# Side-chain swaps in a nanobody against a sulfur carrier protein

The target was the bacterial molybdopterin synthase sulfur carrier subunit.

Target sequence: MATVIIPAPLRVFSNGESKAEVPGATLGALLRALDDRYPGIYDRVVAEGRVRPELAIAIDGEAASYSLHEPLRPNADITIIPAIGGG

Starting nanobody, numbered sequentially rather than by an antibody scheme: DVQLVESGGGLVQAGGSLRLSCAASGFTFSDYDMKWGRQAPGKGREWVSGIVAADQGSAYASSVKGRFTISRDNAKNTLYLQMNNLKPEDTALYYCAKDDDDPYDTGSVLETAYWGQGTQVTVSS

A model of the two together, with the target as the first chain:
Amino acid sequence: MATVIIPAPLRVFSNGESKAEVPGATLGALLRALDDRYPGIYDRVVAEGRVRPELAIAIDGEAASYSLHEPLRPNADITIIPAIGGG
Amino acid sequence: DVQLVESGGGLVQAGGSLRLSCAASGFTFSDYDMKWGRQAPGKGREWVSGIVAADQGSAYASSVKGRFTISRDNAKNTLYLQMNNLKPEDTALYYCAKDDDDPYDTGSVLETAYWGQGTQVTVSS
């Protein structure tokens, strides 16, 4: 189970919860599992087969332009956070 | 009125440390995710680090991970960036930022709506 930190703008989907533990061997699978728990959150994070550019994903504290196929370790820490706009 | 005022920049030798502060006012600071960005001369803005609301979870660009630490003090409405082991390539104008998010609008696009004026960090070799 990975731990996902949910940023303030997405907590309307999680009923105010800031953390969730969900399964997923890849980033994409993890985000789909998050949506199973919180319907609507996948489409808010993902568009056109990739993470929306207004969001950053950190895996174990390191933010990068991860694909949805990025493999995850079993106890990965995932943080979704708004990216710096305009830049 | 939302205001973000950065401070703590300066000239420092490579290997040195600085702590940046961002004083926030005009909004409920503890409700919002916050972030630091930077802009080197002649380059676009680079995302540096972010911290989620309620001081849970933080994220770092690969170029700064292990050297920079983001933190917040909600009682003081202040965001911090501790910068250690500074390198000449860290030279930039550093900005703190807040998104103009609406937690009740499921169709809204997340954007950075508010920026501070920035504080200059110059790292000499």
């Amino acid at each position: 189970m990975a731990t996902v930190i949910i940023p303030a703008p997405l907590r309307v989907f999680s009923n105010g919860e800031s953390k969730a533990e969900v399964p997923g061997a890849t980033l994409g699978a993890l985000l789909r599992a998050l949506d199973d728990r919180y319907p609507g959150i996948y489409d808010r994070v993902v568009a056109e087969g990739r993470v929306r550019p207004e969001l950053a994903i950190a895996i174990d504290g390191e933010a990068a332009s991860y694909s949805l196929h990025e493999p995850l370790r079993p106890n990965a820490d995932i943080t979704i956070i708004p990216a710096i706009g305009g830049g | 009125d939302v205001q973000l005022v950065e401070s703590g920049g300066g000239l420092v030798q490579a290997g040195g440390s600085l702590r940046l502060s961002c004083a926030a006012s005009g909004f409920t600071f503890s409700d919002y995710d916050m972030k630091w960005g930077r802009q080197a001369p002649g380059k676009g803005r680079e995302w540096v680090s972010g911290i989620v609301a309620a001081d849970q979870g933080s994220a770092y660009a690969s170029s700064v991970k292990g050297r920079f630490t983001i933190s917040r003090d909600n009682a003081k409405n202040t965001l911090y960036l501790q910068m250690n082991n500074l390198k000449p390539e860290d030279t930039a104008l550093y900005y703190c930022a807040k998104d103009d998010d609406d937690p009740y609008d499921t169709g809204s696009v997340l954007e950075t709506a508010y920026w501070g004026q920035g504080t200059q960090v110059t790292v000499s070799s």

Every structure and outcome here came from computed predictions of the binding interface, and none was measured.

## D33N

We begin in the binder's CDR1, where Asp33 lay against target Pro7 and Pro82 and hydrogen-bonded to the backbone of Ala8. With D33N, predicted affinity fell sharply, so the starting design remained the template, the best so far. The variant could not be placed reliably. Asparagine is nearly the same shape, which suggests that the carboxylate mattered.

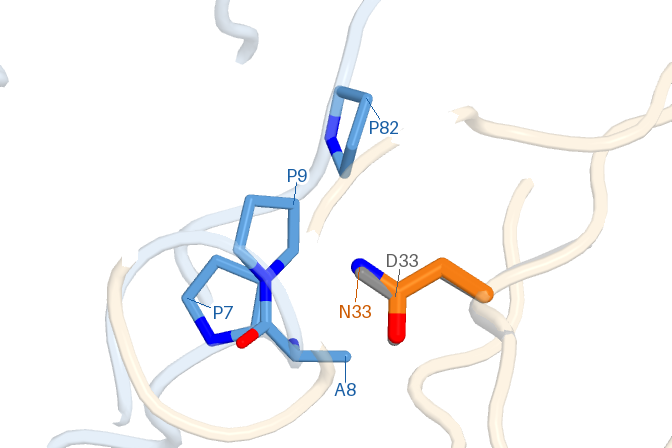
D33N laid onto the template's pose, with the old side chain gray, the new one orange, and target Pro7, Ala8, Pro9 and Pro82 blue. In every panel, a dashed line is a polar contact in that particular model; the discussion ignores those that don't recur across predictions.

## P103N

P103N replaced a CDR3 proline that only grazed target Ala8 and Pro9. The variant underperformed in silico and was dropped. No dependable pose emerged, but the rigid ring may have helped shape the loop.

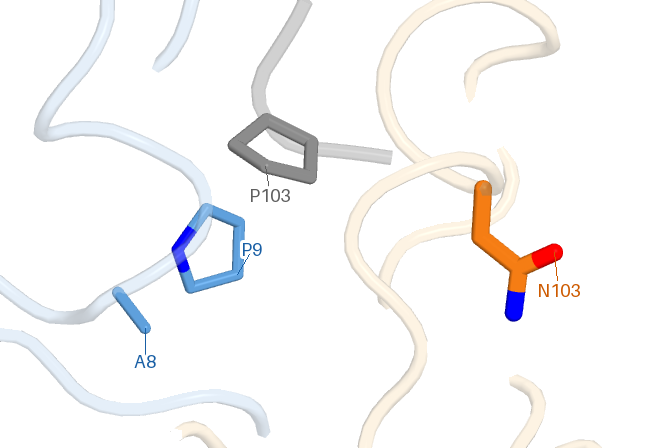
P103N overlaid on the template's pose, beside target Ala8 and Pro9.

## D33Y

D33Y put an aromatic ring where the binder's aspartate met target Pro7, Ala8 and Pro82. By the model, this variant was far less likely to bind, and the template stood. Its placement was uncertain. Tyrosine can stack against proline, but here that apparently could not replace the aspartate's hydrogen bond.

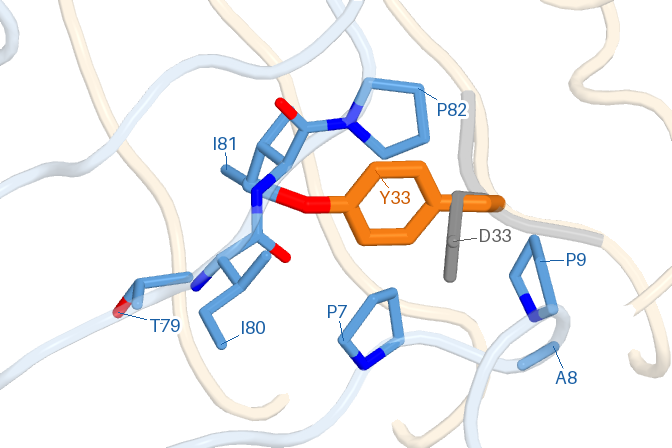
D33Y near target Pro7 to Pro9 and Thr79 to Pro82.

## D33L

D33L offered a hydrophobic side chain to the same target prolines, removing the group that bonded to Ala8. Predicted affinity fell steeply, and Asp33 stayed. There was no trustworthy pose to inspect, but nonpolar packing alone seemed insufficient.

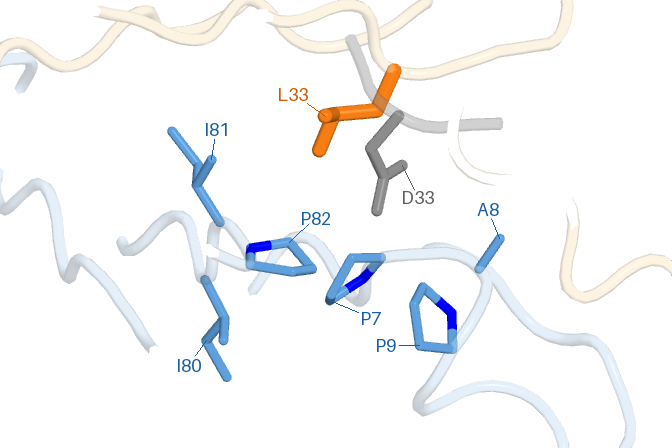
D33L among target Pro7, Ala8, Ile81 and Pro82.

## D33G

D33G removed the side chain facing target Pro7, Ala8 and Pro82 altogether. It underperformed the template by a wide margin in silico, had no settled pose, and was discarded. Glycine adds no bulk, so crowding could hardly explain all the losses at this position.

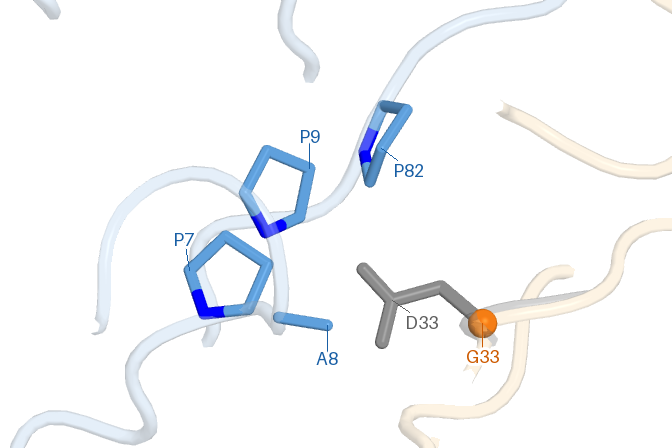
D33G set on the template's pose, with target Pro7, Ala8, Pro9 and Pro82.

## V52L

Over in CDR2, V52L lengthened a side chain that rested on Ile5 and Ile81, both in target strands. The model made binding much less likely, so valine was retained. The complex was too uncertain to read, though leucine may have needed more room than the strands allowed.

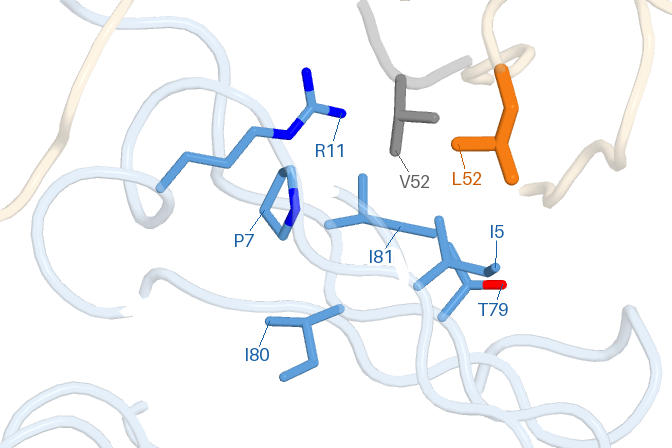
V52L facing target Ile5, Pro7 and Ile81.

## D99L

In CDR3, the charged Asp99 sat against target Pro82, and D99L made it hydrophobic. Predicted affinity rose, and this variant became the template.

Leu99 touched both Pro82 and Ile84, a nonpolar patch that probably suited leucine better than a carboxylate. Elsewhere, binder Lys35 moved its hydrogen bond from the backbone of target Ala83 to that of Gly87. Binder Pro103 settled against target Pro9, while binder Trp47 lost touch with Ile84.

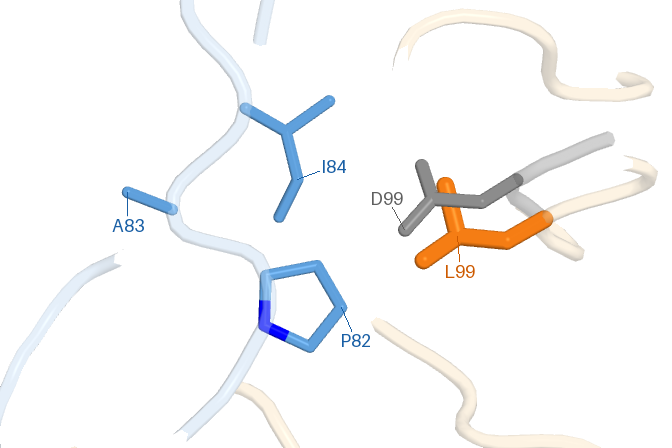
D99L beside target Pro82, Ala83 and Ile84.

## K35D and D100P

Here two swaps came together. K35D reversed the charge of the CDR1 lysine that touched and hydrogen-bonded to target Gly87, and D100P replaced a CDR3 aspartate with no consistent target contact. The pair outperformed the template in silico, and both were carried forward.

Asp35 lay against target Ile84 and bonded to its backbone, while Pro100 just brushed target Pro9. Binder Asp33, Trp47 and Ala97 gained contacts with target Ala8, Ala56 and Ile84, respectively. Proline might have stiffened CDR3, but this comparison alone could credit neither swap.

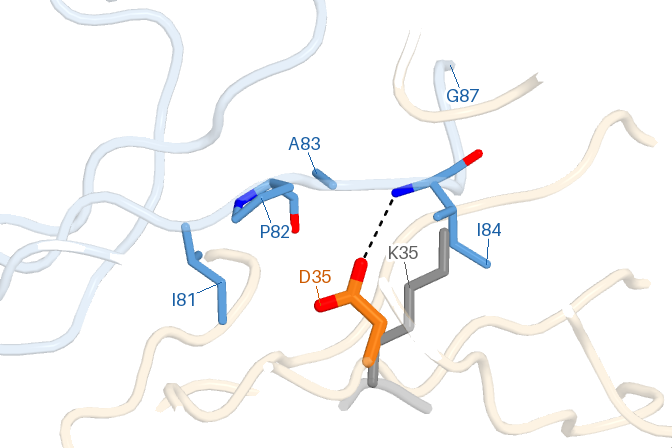
K35D with target Ile81 to Ile84 and Gly87.

## D33A

In this template, binder Asp33 touched target Pro7, Ala8 and Ile81 and still bonded to the Ala8 backbone. D33A trimmed it to a methyl group. Predicted affinity fell a long way, and the swap was rejected. Although no reliable pose resulted, the loss again pointed to a need for the carboxylate.

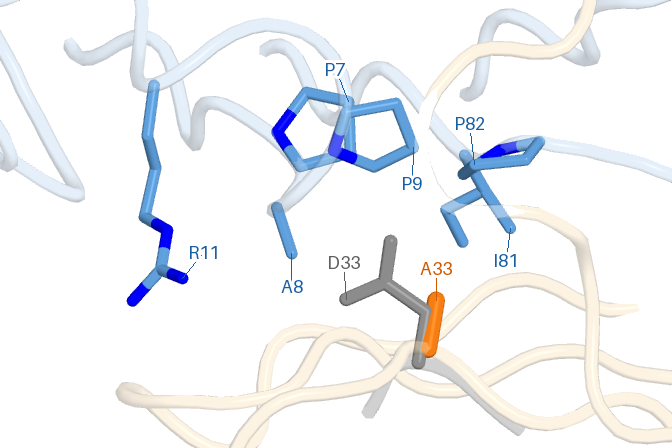
D33A near target Pro7, Ala8, Arg11 and Ile81.

## V52T

V52T exchanged a methyl for a hydroxyl on the CDR2 valine that contacted target Ile5 and Ile81. The variant was more likely to bind, by the model, and took over as the template.

Thr52 kept only the Ile5 contact. Binder Pro103 picked up target Phe13, and binder Ala53 lost a backbone hydrogen bond to target Arg11. These contacts did not clearly explain the gain; perhaps the site favored valine's shape with some polarity.

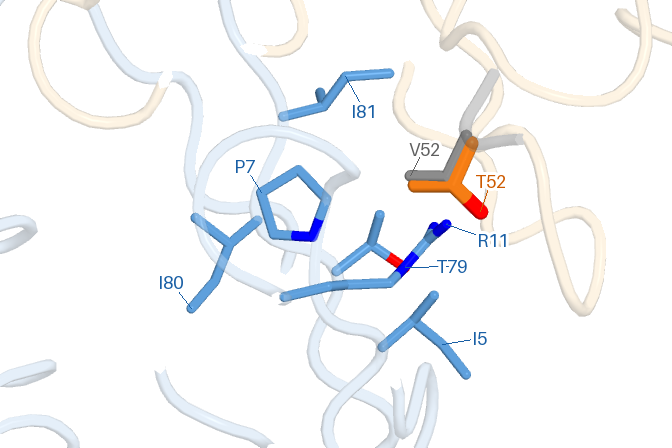
V52T facing target Ile5, Arg11 and Ile81.

## T52S and D102K

T52S took the methyl off the threonine resting on target Ile5, while D102K reversed a CDR3 charge at the fringe of target Pro9. Together they underperformed in silico, and neither was kept.

Ser52 only skimmed target Ile5, Arg11 and Ile81, Lys102 remained marginal at Pro9, and binder Pro103 lost target Phe13. Looser packing at position 52 was a plausible cause, but so was the charge reversal.

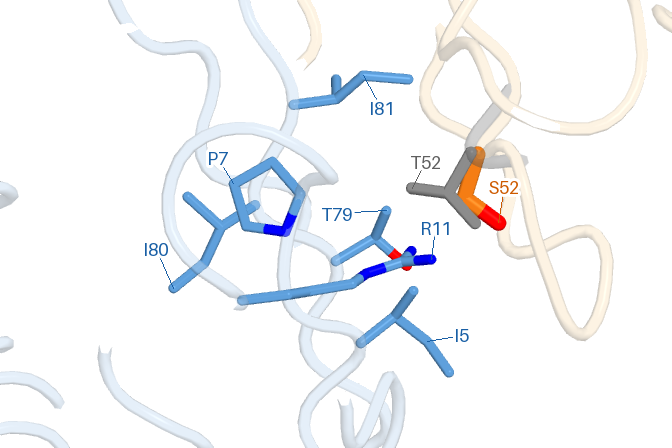
T52S near target Ile5, Arg11 and Ile81.

## D35K

D35K returned lysine to the CDR1 position where aspartate touched target Ile84 and bonded to its backbone. Predicted affinity rose markedly, giving a new template.

Lys35 contacted both Ile84 and Gly87 and hydrogen-bonded to their backbones. Its long reach and amine probably suited the carbonyl oxygens of the target's tail. Binder Ser58 and Tyr104 gained hydrogen bonds to target Thr79 and Arg44, respectively, and binder Tyr60 met target Gly61. Meanwhile, binder Trp47 left target Ala83, and binder Ser62 lost its packing with target Glu62 and its bond to Ala63.

Notice that this design differed from the earlier D99L template only by D100P. That singled out the proline as the helpful half of the K35D and D100P pair.

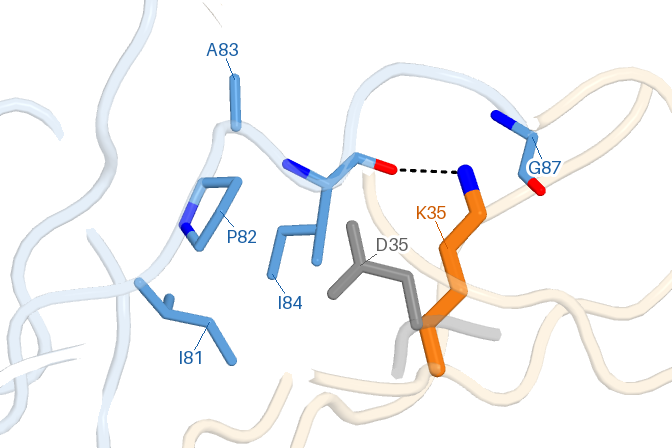
D35K alongside target Ile81 to Ile84 and Gly87.

## T52E and A59V

Within CDR2, T52E put a longer, charged residue where threonine met target Ile5. A59V enlarged an alanine that lightly touched target Ala58, Gly61, Ala63, Ile81 and Ile84. Binding became far less likely in the model, and the template was unchanged. With no credible pose, neither swap could be blamed individually; charge beside isoleucine or extra bulk at either site might have been responsible.

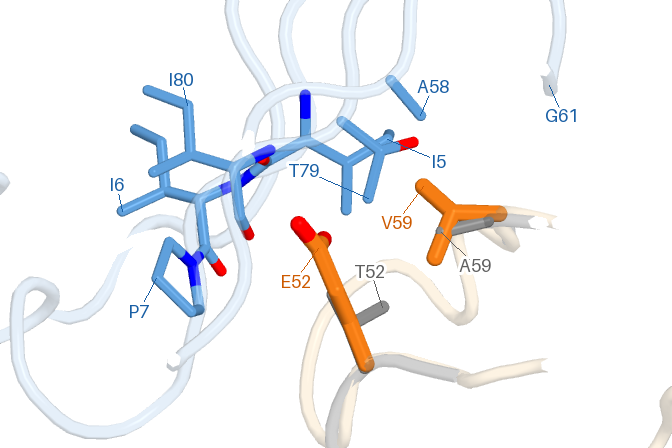
T52E and A59V laid onto the template's pose, near target Ile5, Ala58, Gly61 and Thr79.

## D55G

Asp55, also in CDR2, leaned on target Ile5 and Lys19 and hydrogen-bonded to Ser18. When D55G removed its side chain, predicted affinity fell, so aspartate stayed.

Gly55 made no lasting contact. Binder Gln56 took over the Ile5 and Ser18 interactions, but binder Ser58 lost its bond to target Thr79. The compensation seemed incomplete, possibly because neutral glutamine could not replace a negative charge near Lys19.

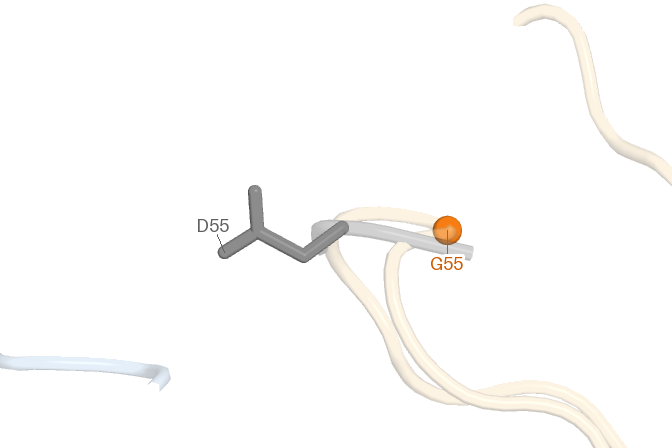
D55G with the old binder laid onto the new pose and no target residue near enough to draw.

## L99T

L99T placed a smaller, more polar residue where the CDR3 leucine covered target Ile81 and Pro82. The variant underperformed in silico and was set aside.

Thr99 touched Pro82 and Ile84, binder Pro100 also reached Ile84, and the bond from binder Ser58 to target Thr79 disappeared. Leucine had now ranked above both aspartate and threonine, consistent with a preference for hydrophobic bulk.

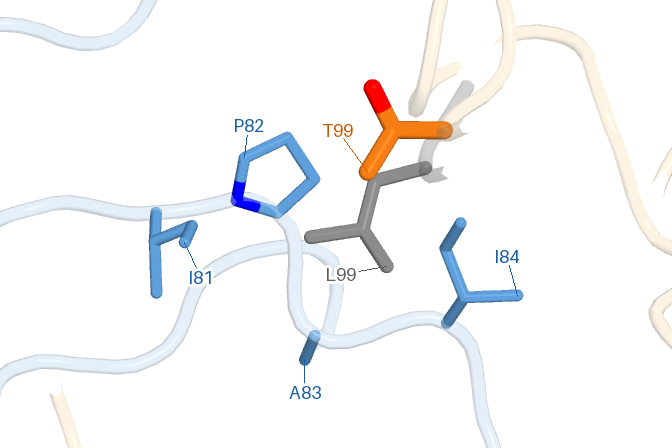
L99T against target Ile81, Pro82, Ala83 and Ile84.

## T52V

T52V put valine back in place of the CDR2 threonine on target Ile5. By the model, the variant was less likely to bind, and threonine was retained.

Val52 reached target Ile5, Pro7 and Ile81, while binder Asp33 lost its Ile81 contact. Broader packing at one position thus did not ensure a better prediction, perhaps because it disturbed a neighbor.

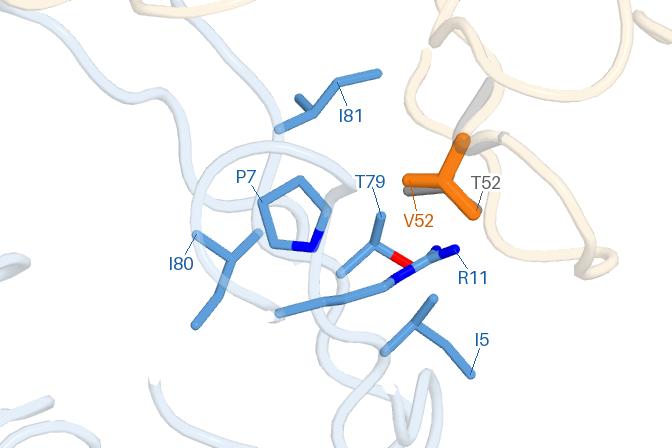
T52V among target Ile5, Pro7 and Ile81.

## P100I

P100I exchanged the CDR3 proline, by now resting on target Pro82, for a branched hydrophobic residue. Predicted affinity fell heavily, and the template held.

Ile100 found no stable partner. Binder Asp33 lost target Ile81 and binder Ser58 lost its bond to Thr79, although binder Ser62 regained packing with target Glu62. Since neither aspartate nor isoleucine matched proline, its constrained backbone probably helped position the loop.

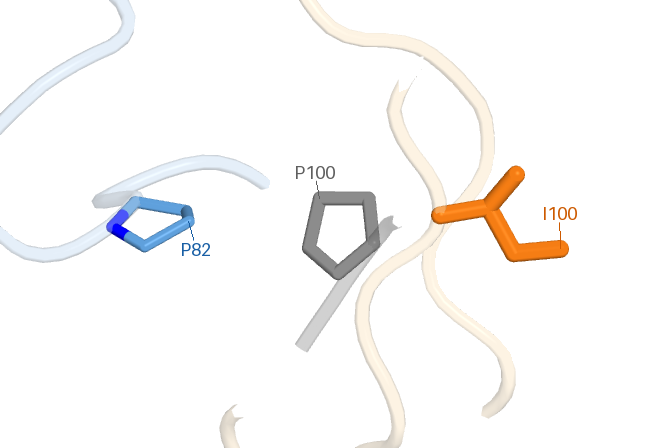
P100I beside target Pro82.

## The design with V52T, D99L and D100P

The best design overall was the template left by D35K. It differed from the start by V52T, D99L and D100P, far outperformed it in silico, and had a confidently predicted interface.

Final sequence: DVQLVESGGGLVQAGGSLRLSCAASGFTFSDYDMKWGRQAPGKGREWVSGITAADQGSAYASSVKGRFTISRDNAKNTLYLQMNNLKPEDTALYYCAKLPDDPYDTGSVLETAYWGQGTQVTVSS

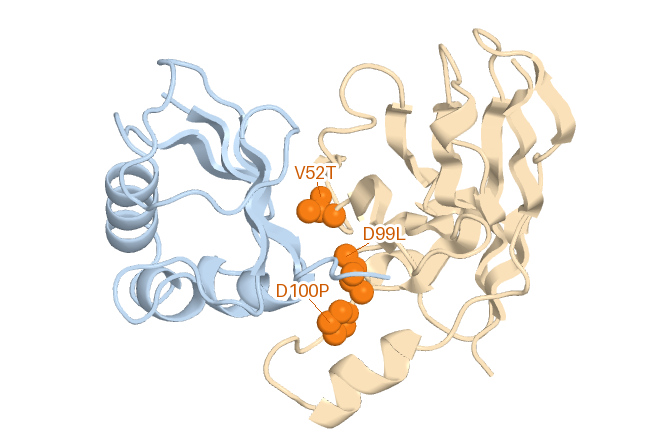
The whole final complex, with the target pale blue, the binder pale orange, and the V52T, D99L and D100P side chains as orange spheres.

So what did this target want? In CDR1, the predictions favored Asp33 bonding to the backbone of target Ala8, and Lys35 reaching the backbones of Ile84 and Gly87. In CDR2, they favored a compact Thr52 on target Ile5, and Asp55 beside Ser18 and Lys19. In CDR3, they favored hydrophobic Leu99 on target Ile81 and Pro82, with prolines at 100 and 103. Binder Trp47, Ser58, Tyr60 and Tyr104 added packing or backbone hydrogen bonds but were never varied.

The predictions argued against replacing Asp33, even with asparagine, and against an acid at 35, leucine at 52, glycine at 55, small polar residues at 99, or giving up either CDR3 proline.